# Changing an antibody against arginine--tRNA ligase

The target is arginine--tRNA ligase from Actinomycetes bacterium, possibly a single domain of it.

Target sequence: MRNVTPIIEHTAERELAMRVLQFDSAFWDTLDKYSPHRLCTYLYDLASSFSSFYEQCSVLKADSQDQRNSRLMLCDLTARVMQAGLGVLGIEAPEQM

Starting antibody Fv, with heavy (HC) and light (LC) chains each numbered sequentially: VH: EVQLVESGGGLVQPGGSLRLSCATSGFTFSDYEMSWVRQPPGKALEWLGFIDMLRYGGTTEYSASVKGRFSISRDNSQSILYLQMNTLRAEDSATYYCARGNLLHYDLDYWGQGTSVTVSS VL: DIVMTQSPSSLAVSAGEKVTMSCKSSQSLLSLLGGYDKLAWYQQKPGQSPKLLIYWASNRYSGVPDRFTGSGSGTDFTLTINGVQAEDLAVYYCKQNIRLRTFGGGTKLELK

This is the structural model for those sequences.
């Protein structure tokens, strides 16, 4: 991951950032509990948080380069997590999220 | 303010059963993973198991030391966590804590005061 | 099963000294995404419940003084107290939460 400092100013940014960081737990809980619904629920919540972030926190309207870079990092991490999670479930990720 | 208060400890004979309660307040209980942890007198902390938040199905997992004998449940409407302990042994004598998993990192950010369980003849 | 090994089991220092203690895991605690380790440190003062000090190996929990520093990665972790104070008398536990949860055996800090 590039050396980007997170800038979390909006509630939608905080929600998305928290969801991204929770992927480990969703993955291991799914395996340890034999519960694919756990991972499915997580991925649904991640996508919902991303949609809210996308609507409310435009990368192009960021107030600074540092904020733009932070929002781009959240986009990249979300895409990576979504791809990995869907891969575990045997579902290919859409080319665009 | 976040509060966790355990109760239900006491003296019990080997082979007996005991149910511990953890009354919680100051947070939305159903949104949190909850754990039970014990500590025998003068010994290290031992994690016993957790129960997941309501949204994730309230499922449980346990340490090998208590799996099959202990059962964790939660009453989300009353904000109470439970530990049912069956087939108790002398080595189960300990202080029992309930603890809350943080929403971000799931490490145990708030703990109760503990309740004492003694298993002896 | 992930085994957590702490050393030393106890140590004694004078107030103001720098203290380090070790926690080793039998398996890597590095997250799947990388960049952070799922290792926490807890402090338990005599007669009290444990308190969270450090999460993700190096992040101080809210209200934890600067003198507490967590470091390390993978399988080897260190808790450092820069300038021990009287209120730091406690047993310190590490805990992993990458696969279930496991505490270490603890390191007891005593003042001379």
């Amino acid at each position: 991951m590039r050396n980007v400092t997170p800038i979390i100013e909006h509630t939608a940014e905080r929600e998305l950032a928290m969801r991204v960081l929770q992927f480990d737990s969703a993955f291991w809980d799914t395996l340890d509990k034999y519960s694919p619904h756990r991972l499915c629920t997580y991925l649904y919540d991640l996508a919902s948080s991303f949609s809210s972030f996308y609507e409310q926190c435009s990368v192009l309207k960021a107030d600074s380069q540092d904020q733009r870079n932070s929002r781009l990092m959240l986009c990249d991490l979300t895409a990576r997590v979504m791809q990995a999670g869907l891969g575990v479930l045997g579902i290919e990720a859409p080319e665009q999220m | 303010e976040v509060q966790l208060v355990e109760s239900g400890g006491g003296l019990v004979q080997p082979g007996g059963s005991l149910r511990l309660s953890c009354a919680t307040s100051g947070f939305t209980f159903s949104d949190y993973e909850m754990s039970w942890v014990r500590q025998p007198p003068g010994k290290a902390l031992e994690w016993l198991g957790f129960i997941d938040m309501l949204r994730y199905g309230g499922t449980t997992e346990y340490s090998a030391s208590v799996k099959g004998r202990f059962s964790i449940s939660r009453d989300n409407s009353q904000s109470i966590l439970y530990l049912q302990m069956n087939t108790l042994r002398a080595e189960d004598s300990a202080t029992y804590y309930c603890a809350r998993g943080n929403l971000l990192h799931y490490d145990l950010d708030y703990w109760g005061q503990g309740t004492s369980v003694t298993v002896s003849s | 099963d992930i085994v957590m090994t702490q050393s030393p089991s106890s140590l004694a220092v004078s107030a103001g000294e720098k203290v380090t203690m070790s926690c080793k895991s039998s398996q890597s605690l590095l997250s799947l995404l990388g960049g952070y380790d799922k290792l926490a440190w807890y402090q338990q003062k005599p007669g009290q419940s444990p308190k969270l000090l450090i999460y993700w190996a190096s992040n101080r929990y809210s209200g934890v003084p600067d003198r507490f520093t967590g470091s390390g990665s993978g399988t080897d972790f260190t808790l450092t107290i820069n300038g021990v104070q009287a209120e730091d008398l406690a047993v310190y536990y590490c805990k992993q939460n990458i696969r279930l949860r496991t505490f270490g055996g603890g390191t007891k800090l005593e003042l001379k």

All structures and outcomes here are computed predictions, untested by experiment.

## Trial 1

Problem: Does HC R55->L, in CDR-H2, reduce the starting design's affinity for the target?

Solution: Yes, predicted affinity falls sharply. HC R55 lies against target T41 and forms a salt bridge with target D45. Leucine offers that acid neither a charge nor a hydrogen bond, which may explain the loss, although the variant's pose is too uncertain to read contacts from. The starting design remains the reference.

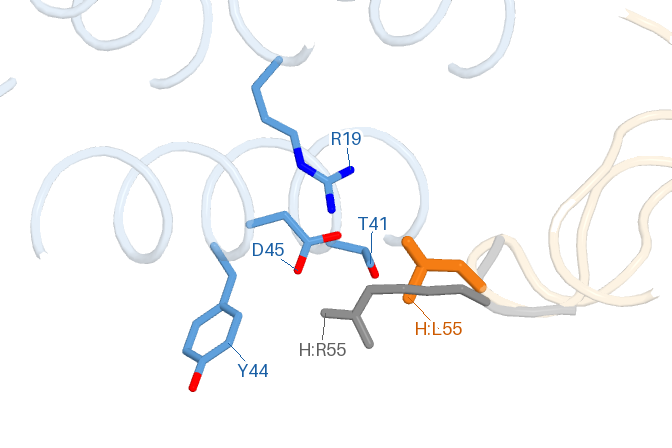
HC R55->L laid onto the starting pose near target R19, T41, Y44 and D45, with the old side chain gray, the new one orange and target residues blue. Each close-up shows one of several predicted models, with close polar atoms joined by dashes; the text follows the consensus of the predictions, so the two can differ.

## Trial 2

Problem: Would you expect HC F50->R, in CDR-H2, to loosen this binder's hold on the target?

Solution: No, the predicted hold tightens. HC F50 rests against target K33, whereas arginine forms a salt bridge with target D29. That pairing appears to outweigh the arginine's closeness to the positive K33, as well as the new proximity of HC E61 to target acids D29 and D32. LC S31 also gains contact with target D24. This variant becomes the reference.

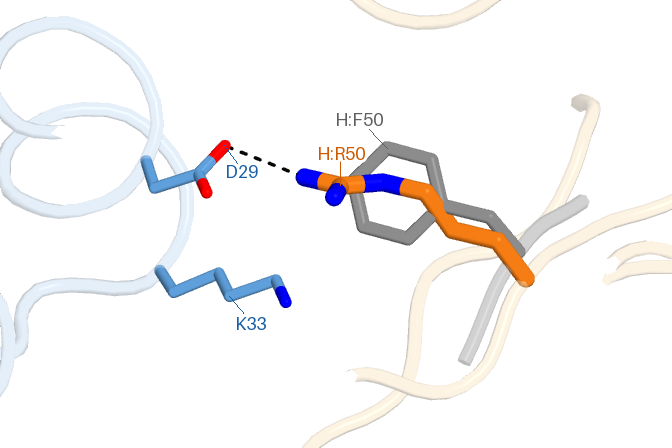
HC F50->R with target D29 and K33.

## Trial 3

Problem: Is HC Y56->N, in CDR-H2, likely to be harmful to binding?

Solution: Yes, it is predicted to be very harmful. The tyrosine covers target R38 and T41, while the shorter asparagine reaches only R38. Packing also disappears between HC T59 and target K33, and between LC S31 and target D24. The broad ring probably helps seat the binder. The reference stands.

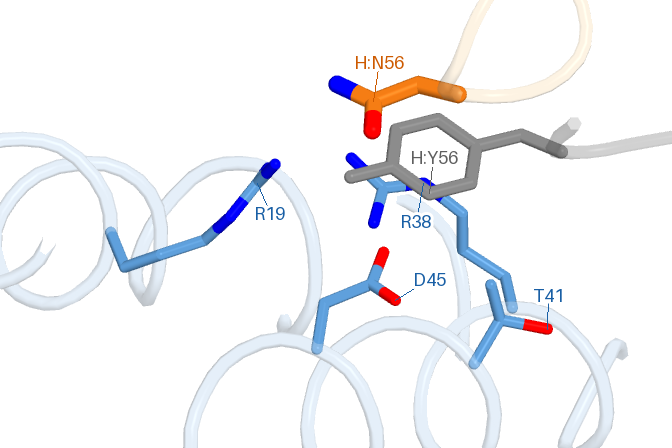
HC Y56->N with target R19, R38, T41 and D45.

## Trial 4

Problem: Does HC D52->E/LC K38->E, in CDR-H2 and CDR-L1, reduce affinity?

Solution: Yes, computed affinity decreases. HC E52 preserves the aspartate's salt bridges to target K33 and R38. LC K38, however, has a salt bridge to target D24 and a hydrogen bond to target S25, and glutamate trades these for a negative charge beside D24. That repulsion is the likelier cause, though neither change is tried alone. Both are dropped.

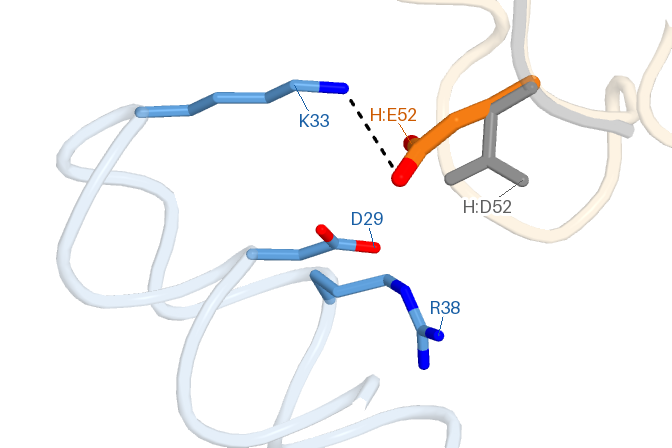
HC D52->E with target D29, K33 and R38.

## Trial 5

Problem: Would you expect LC L32->E, in CDR-L1, to loosen the hold?

Solution: Yes, the modelled hold loosens. Like leucine, glutamate packs against target D24, F27 and W28 and keeps a backbone hydrogen bond to D24. With the same neighbours, the cost probably lies in placing a carboxylate beside an acid and against aromatic rings. Elsewhere, HC Y106 loses contact with target Q22. The reference keeps its leucine.

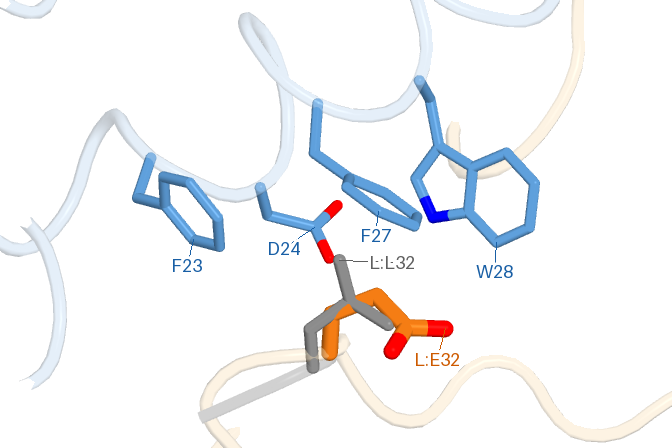
LC L32->E with target F23, D24, F27 and W28.

## Trial 6

Problem: Is HC R55->H/HC T59->D, both in CDR-H2, likely to harm binding?

Solution: No, the predicted effect is about neutral. HC H55 still touches target T41 and replaces the salt bridge to target D45 with packing and a hydrogen bond. HC D59 stays against target K33 but lacks the threonine's hydrogen bond to it. A polar partner for D45 may be enough, or the changes may offset each other. The reference is unchanged.

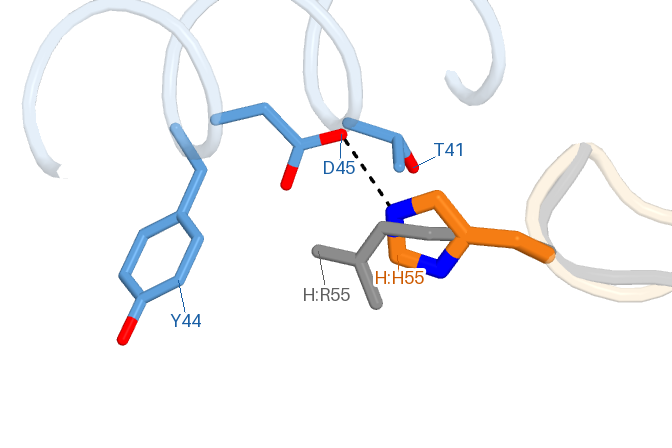
HC R55->H with target T41, Y44 and D45.

## Trial 7

Problem: Does HC L104->Y/HC Y106->R, both in CDR-H3, reduce affinity?

Solution: Yes, affinity is predicted to drop. HC Y104 keeps the leucine's contact with target M18 and adds target Q22. HC R106 stays on target S25 but leaves Q22, gaining a salt bridge to target D29 while approaching the positive target R38. LC K38 also loses its salt bridge to target D24. These costs may outweigh the new pairing, but blame cannot be assigned to either change. Neither is kept.

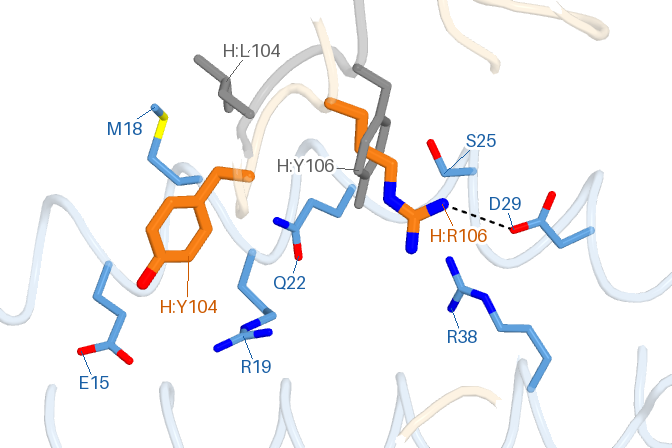
HC L104->Y/HC Y106->R with target M18, Q22, S25, D29 and R38.

## Trial 8

Problem: Would you expect HC G57->R/LC L32->I, in CDR-H2 and CDR-L1, to loosen the hold?

Solution: No, it is predicted to tighten. HC G57 makes no lasting contact, while arginine reaches target H37, packing against it and forming a hydrogen bond. LC I32 remains hydrophobic and preserves the leucine's contacts with target D24, F27 and W28. The added reach to H37 is a plausible source of the gain, although the changes are not separated. Both enter the reference.

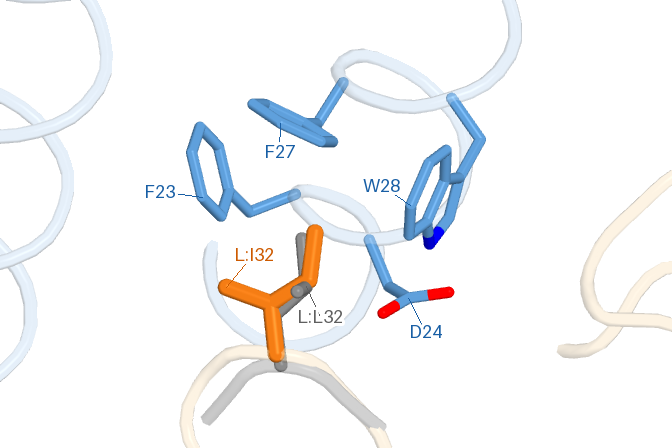
LC L32->I with target F23, D24, F27 and W28.

## Trial 9

Problem: Is LC G35->L/LC K38->R, both in CDR-L1, likely to harm binding?

Solution: No, the prediction is a benefit. Where glycine has no stable contact, LC L35 adds hydrophobic packing on target L21. LC R38 retains the lysine's salt bridge to target D24 and packs against target S25 in place of hydrogen bonding to it. Covering more surface while preserving the charge pair may be what helps, and either change could contribute. Both are carried into the reference.

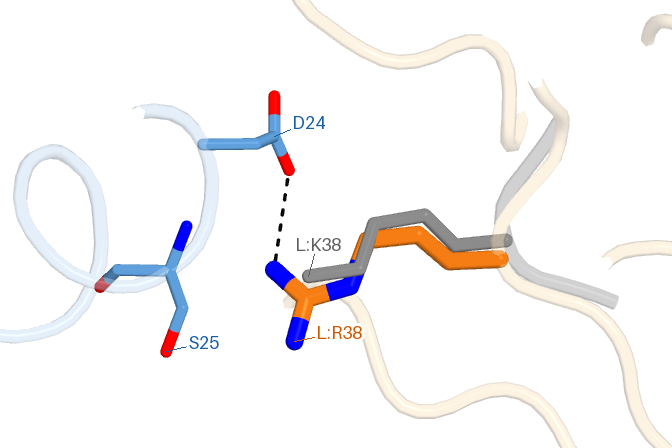
LC K38->R with target D24 and S25.

## Trial 10

Problem: Does HC R50->F, restoring the original CDR-H2 residue, reduce affinity?

Solution: Yes, modelled affinity declines. Phenylalanine packs on target K33 again, but the salt bridge to target D29 is gone and the acidic HC E33 now lies near D29. HC L104 also loses its backbone hydrogen bond to target Q22. Together with trial 2, this suggests that D29 favors a positive partner here. The reference keeps arginine.

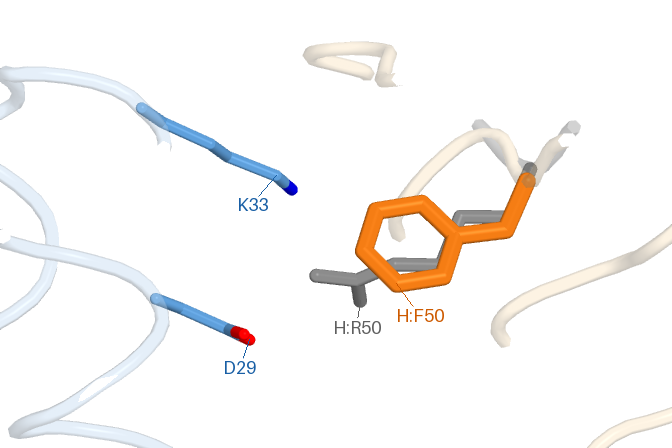
HC R50->F with target D29 and K33.

## Trial 11

Problem: Would you expect LC I32->V/LC L100->R, in CDR-L1 and CDR-L3, to loosen the hold?

Solution: Yes, the computed hold weakens. Valine keeps the isoleucine's current contacts with target F23, D24 and F27, and LC position 100 has no lasting contact before or after. The losses appear elsewhere: HC L104 and HC Y106 lose interactions with target Q22, and HC E61 stops packing on target K33. Contacts at the changed positions do not explain the result. The reference stays.

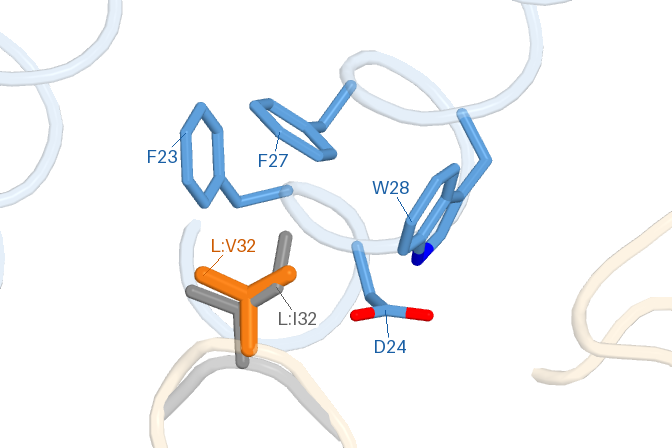
LC I32->V with target F23, D24, F27 and W28.

## Trial 12

Problem: Is HC D52->H, in CDR-H2, likely to harm binding?

Solution: Yes, it is predicted to be harmful. Histidine replaces an acid close to target D29 and hydrogen bonds to that residue, but gives up the salt bridges to target K33 and R38. HC T59 loses its hydrogen bond to K33 too. Pairing with these bases seems to matter more than easing repulsion from D29. Aspartate remains in the reference.

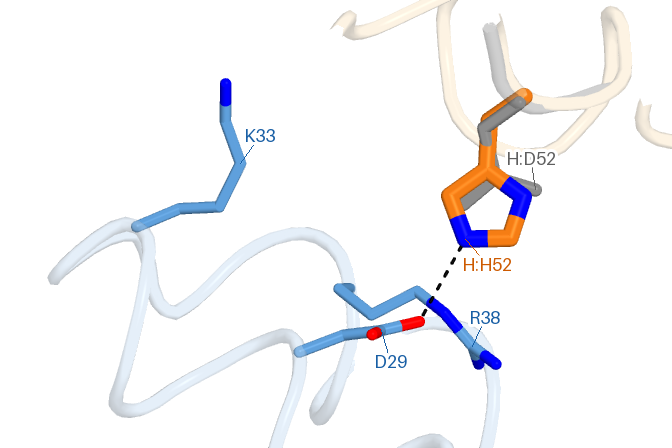
HC D52->H with target D29, K33 and R38.

## Trial 13

Problem: Does HC L104->F/HC Y106->I, both in CDR-H3, reduce affinity?

Solution: Yes, predicted affinity goes down. HC F104 packs on target M18 and Q22 but lacks the leucine's backbone hydrogen bond to Q22, and HC L103 loses its own as well. HC I106 no longer reaches target Q22 and S25 as tyrosine does. The loop probably fits less snugly, through either change or both. The pair is discarded.

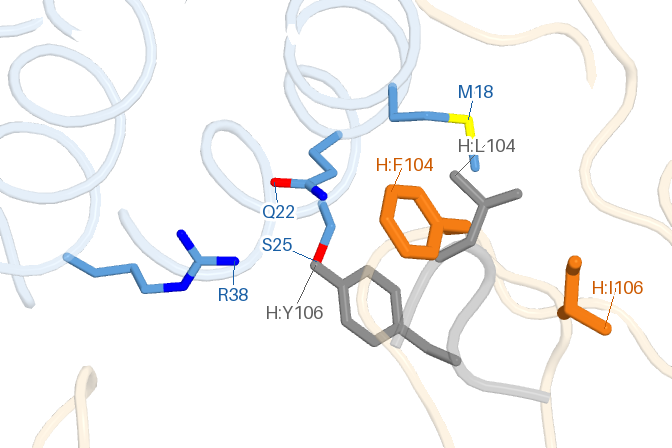
HC L104->F/HC Y106->I with target M18, Q22, S25 and R38.

## Trial 14

Problem: Would you expect HC R55->Y/LC W56->Q, in CDR-H2 and CDR-L2, to loosen the hold?

Solution: Yes, it loosens in the prediction. HC Y55 stays on target T41 and exchanges the salt bridge to target D45 for packing and a hydrogen bond, much as histidine does in trial 6. LC Q56 loses the tryptophan's packing on target L21, and CDR-H3 contacts with target Q22 thin out. Uncovering L21 is a reasonable suspect, but that change is not isolated. The reference holds.

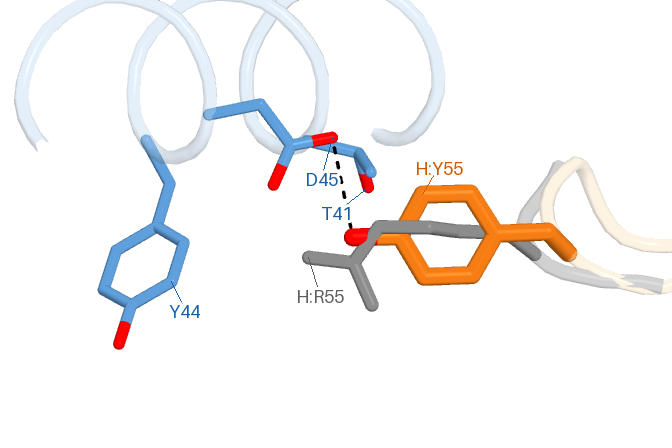
HC R55->Y with target T41, Y44 and D45.

## Trial 15

Problem: Is HC R55->G/LC Y36->V, in CDR-H2 and CDR-L1, likely to harm binding?

Solution: Yes, harm is predicted. Glycine gives up the salt bridge to target D45 and only grazes target T41. Valine loses the tyrosine's hydrogen bond to the backbone of target L21 and most of its packing there. HC D52 also loses its salt bridge to target R38. Either shortened side chain could be responsible. The drop is smaller than in trial 1, so losing the D45 salt bridge may not fully explain leucine's effect there. Neither change is kept.

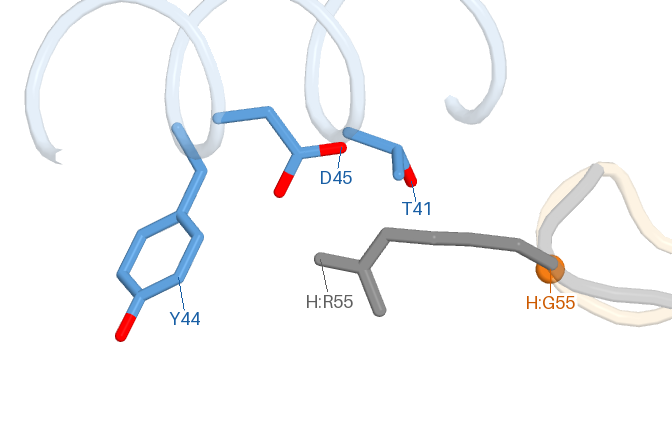
HC R55->G with target T41, Y44 and D45.

## The resulting design

The best design overall comes from trial 9 and carries HC F50->R/HC G57->R/LC L32->I/LC G35->L/LC K38->R. It is predicted to bind far better than the starting design, with a confidently modelled interface.

Final sequences: VH: EVQLVESGGGLVQPGGSLRLSCATSGFTFSDYEMSWVRQPPGKALEWLGRIDMLRYRGTTEYSASVKGRFSISRDNSQSILYLQMNTLRAEDSATYYCARGNLLHYDLDYWGQGTSVTVSS VL: DIVMTQSPSSLAVSAGEKVTMSCKSSQSLLSILGLYDRLAWYQQKPGQSPKLLIYWASNRYSGVPDRFTGSGSGTDFTLTINGVQAEDLAVYYCKQNIRLRTFGGGTKLELK

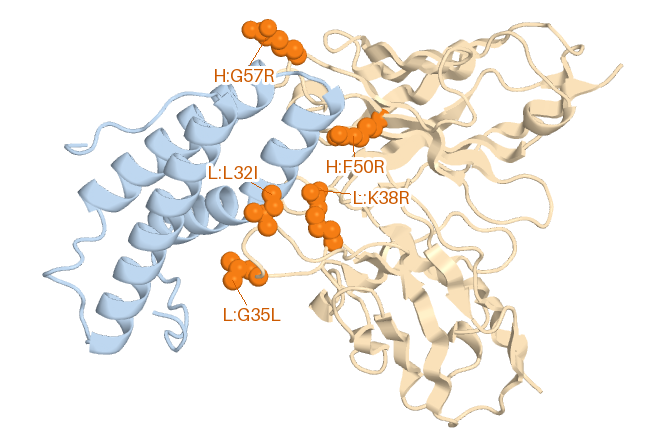
The whole final complex, with the target pale blue, the binder pale orange and side chains that differ from the start as orange spheres.

## What this target wants from a binder

The predictions favor a CDR-H2 that matches the mixed charges on the target's helices: arginine at HC 50 for target D29, and an acid at HC 52 for target K33 and R38. They favor tyrosine at HC 56 across target R38 and T41, and a positive or hydrogen-bonding side chain at HC 55 for target D45. HC R57, reaching target H37, belongs to a favorable pair of changes.

On the light chain, they favor leucine or isoleucine at LC 32 against target F27 and its neighbours. Changes made in pairs also point to a positive residue at LC 38 for target D24, and to LC L35, Y36 and W56 around target L21. In CDR-H3, HC L104 and Y106, against target M18, Q22 and S25, fare better than either replacement pair.

The predictions weigh most heavily against leucine at HC 55 and asparagine at HC 56. They also discourage acids beside target D24, giving up the charge pairs at HC 50 and 52, and shrinking the aromatic side chains that cover target L21.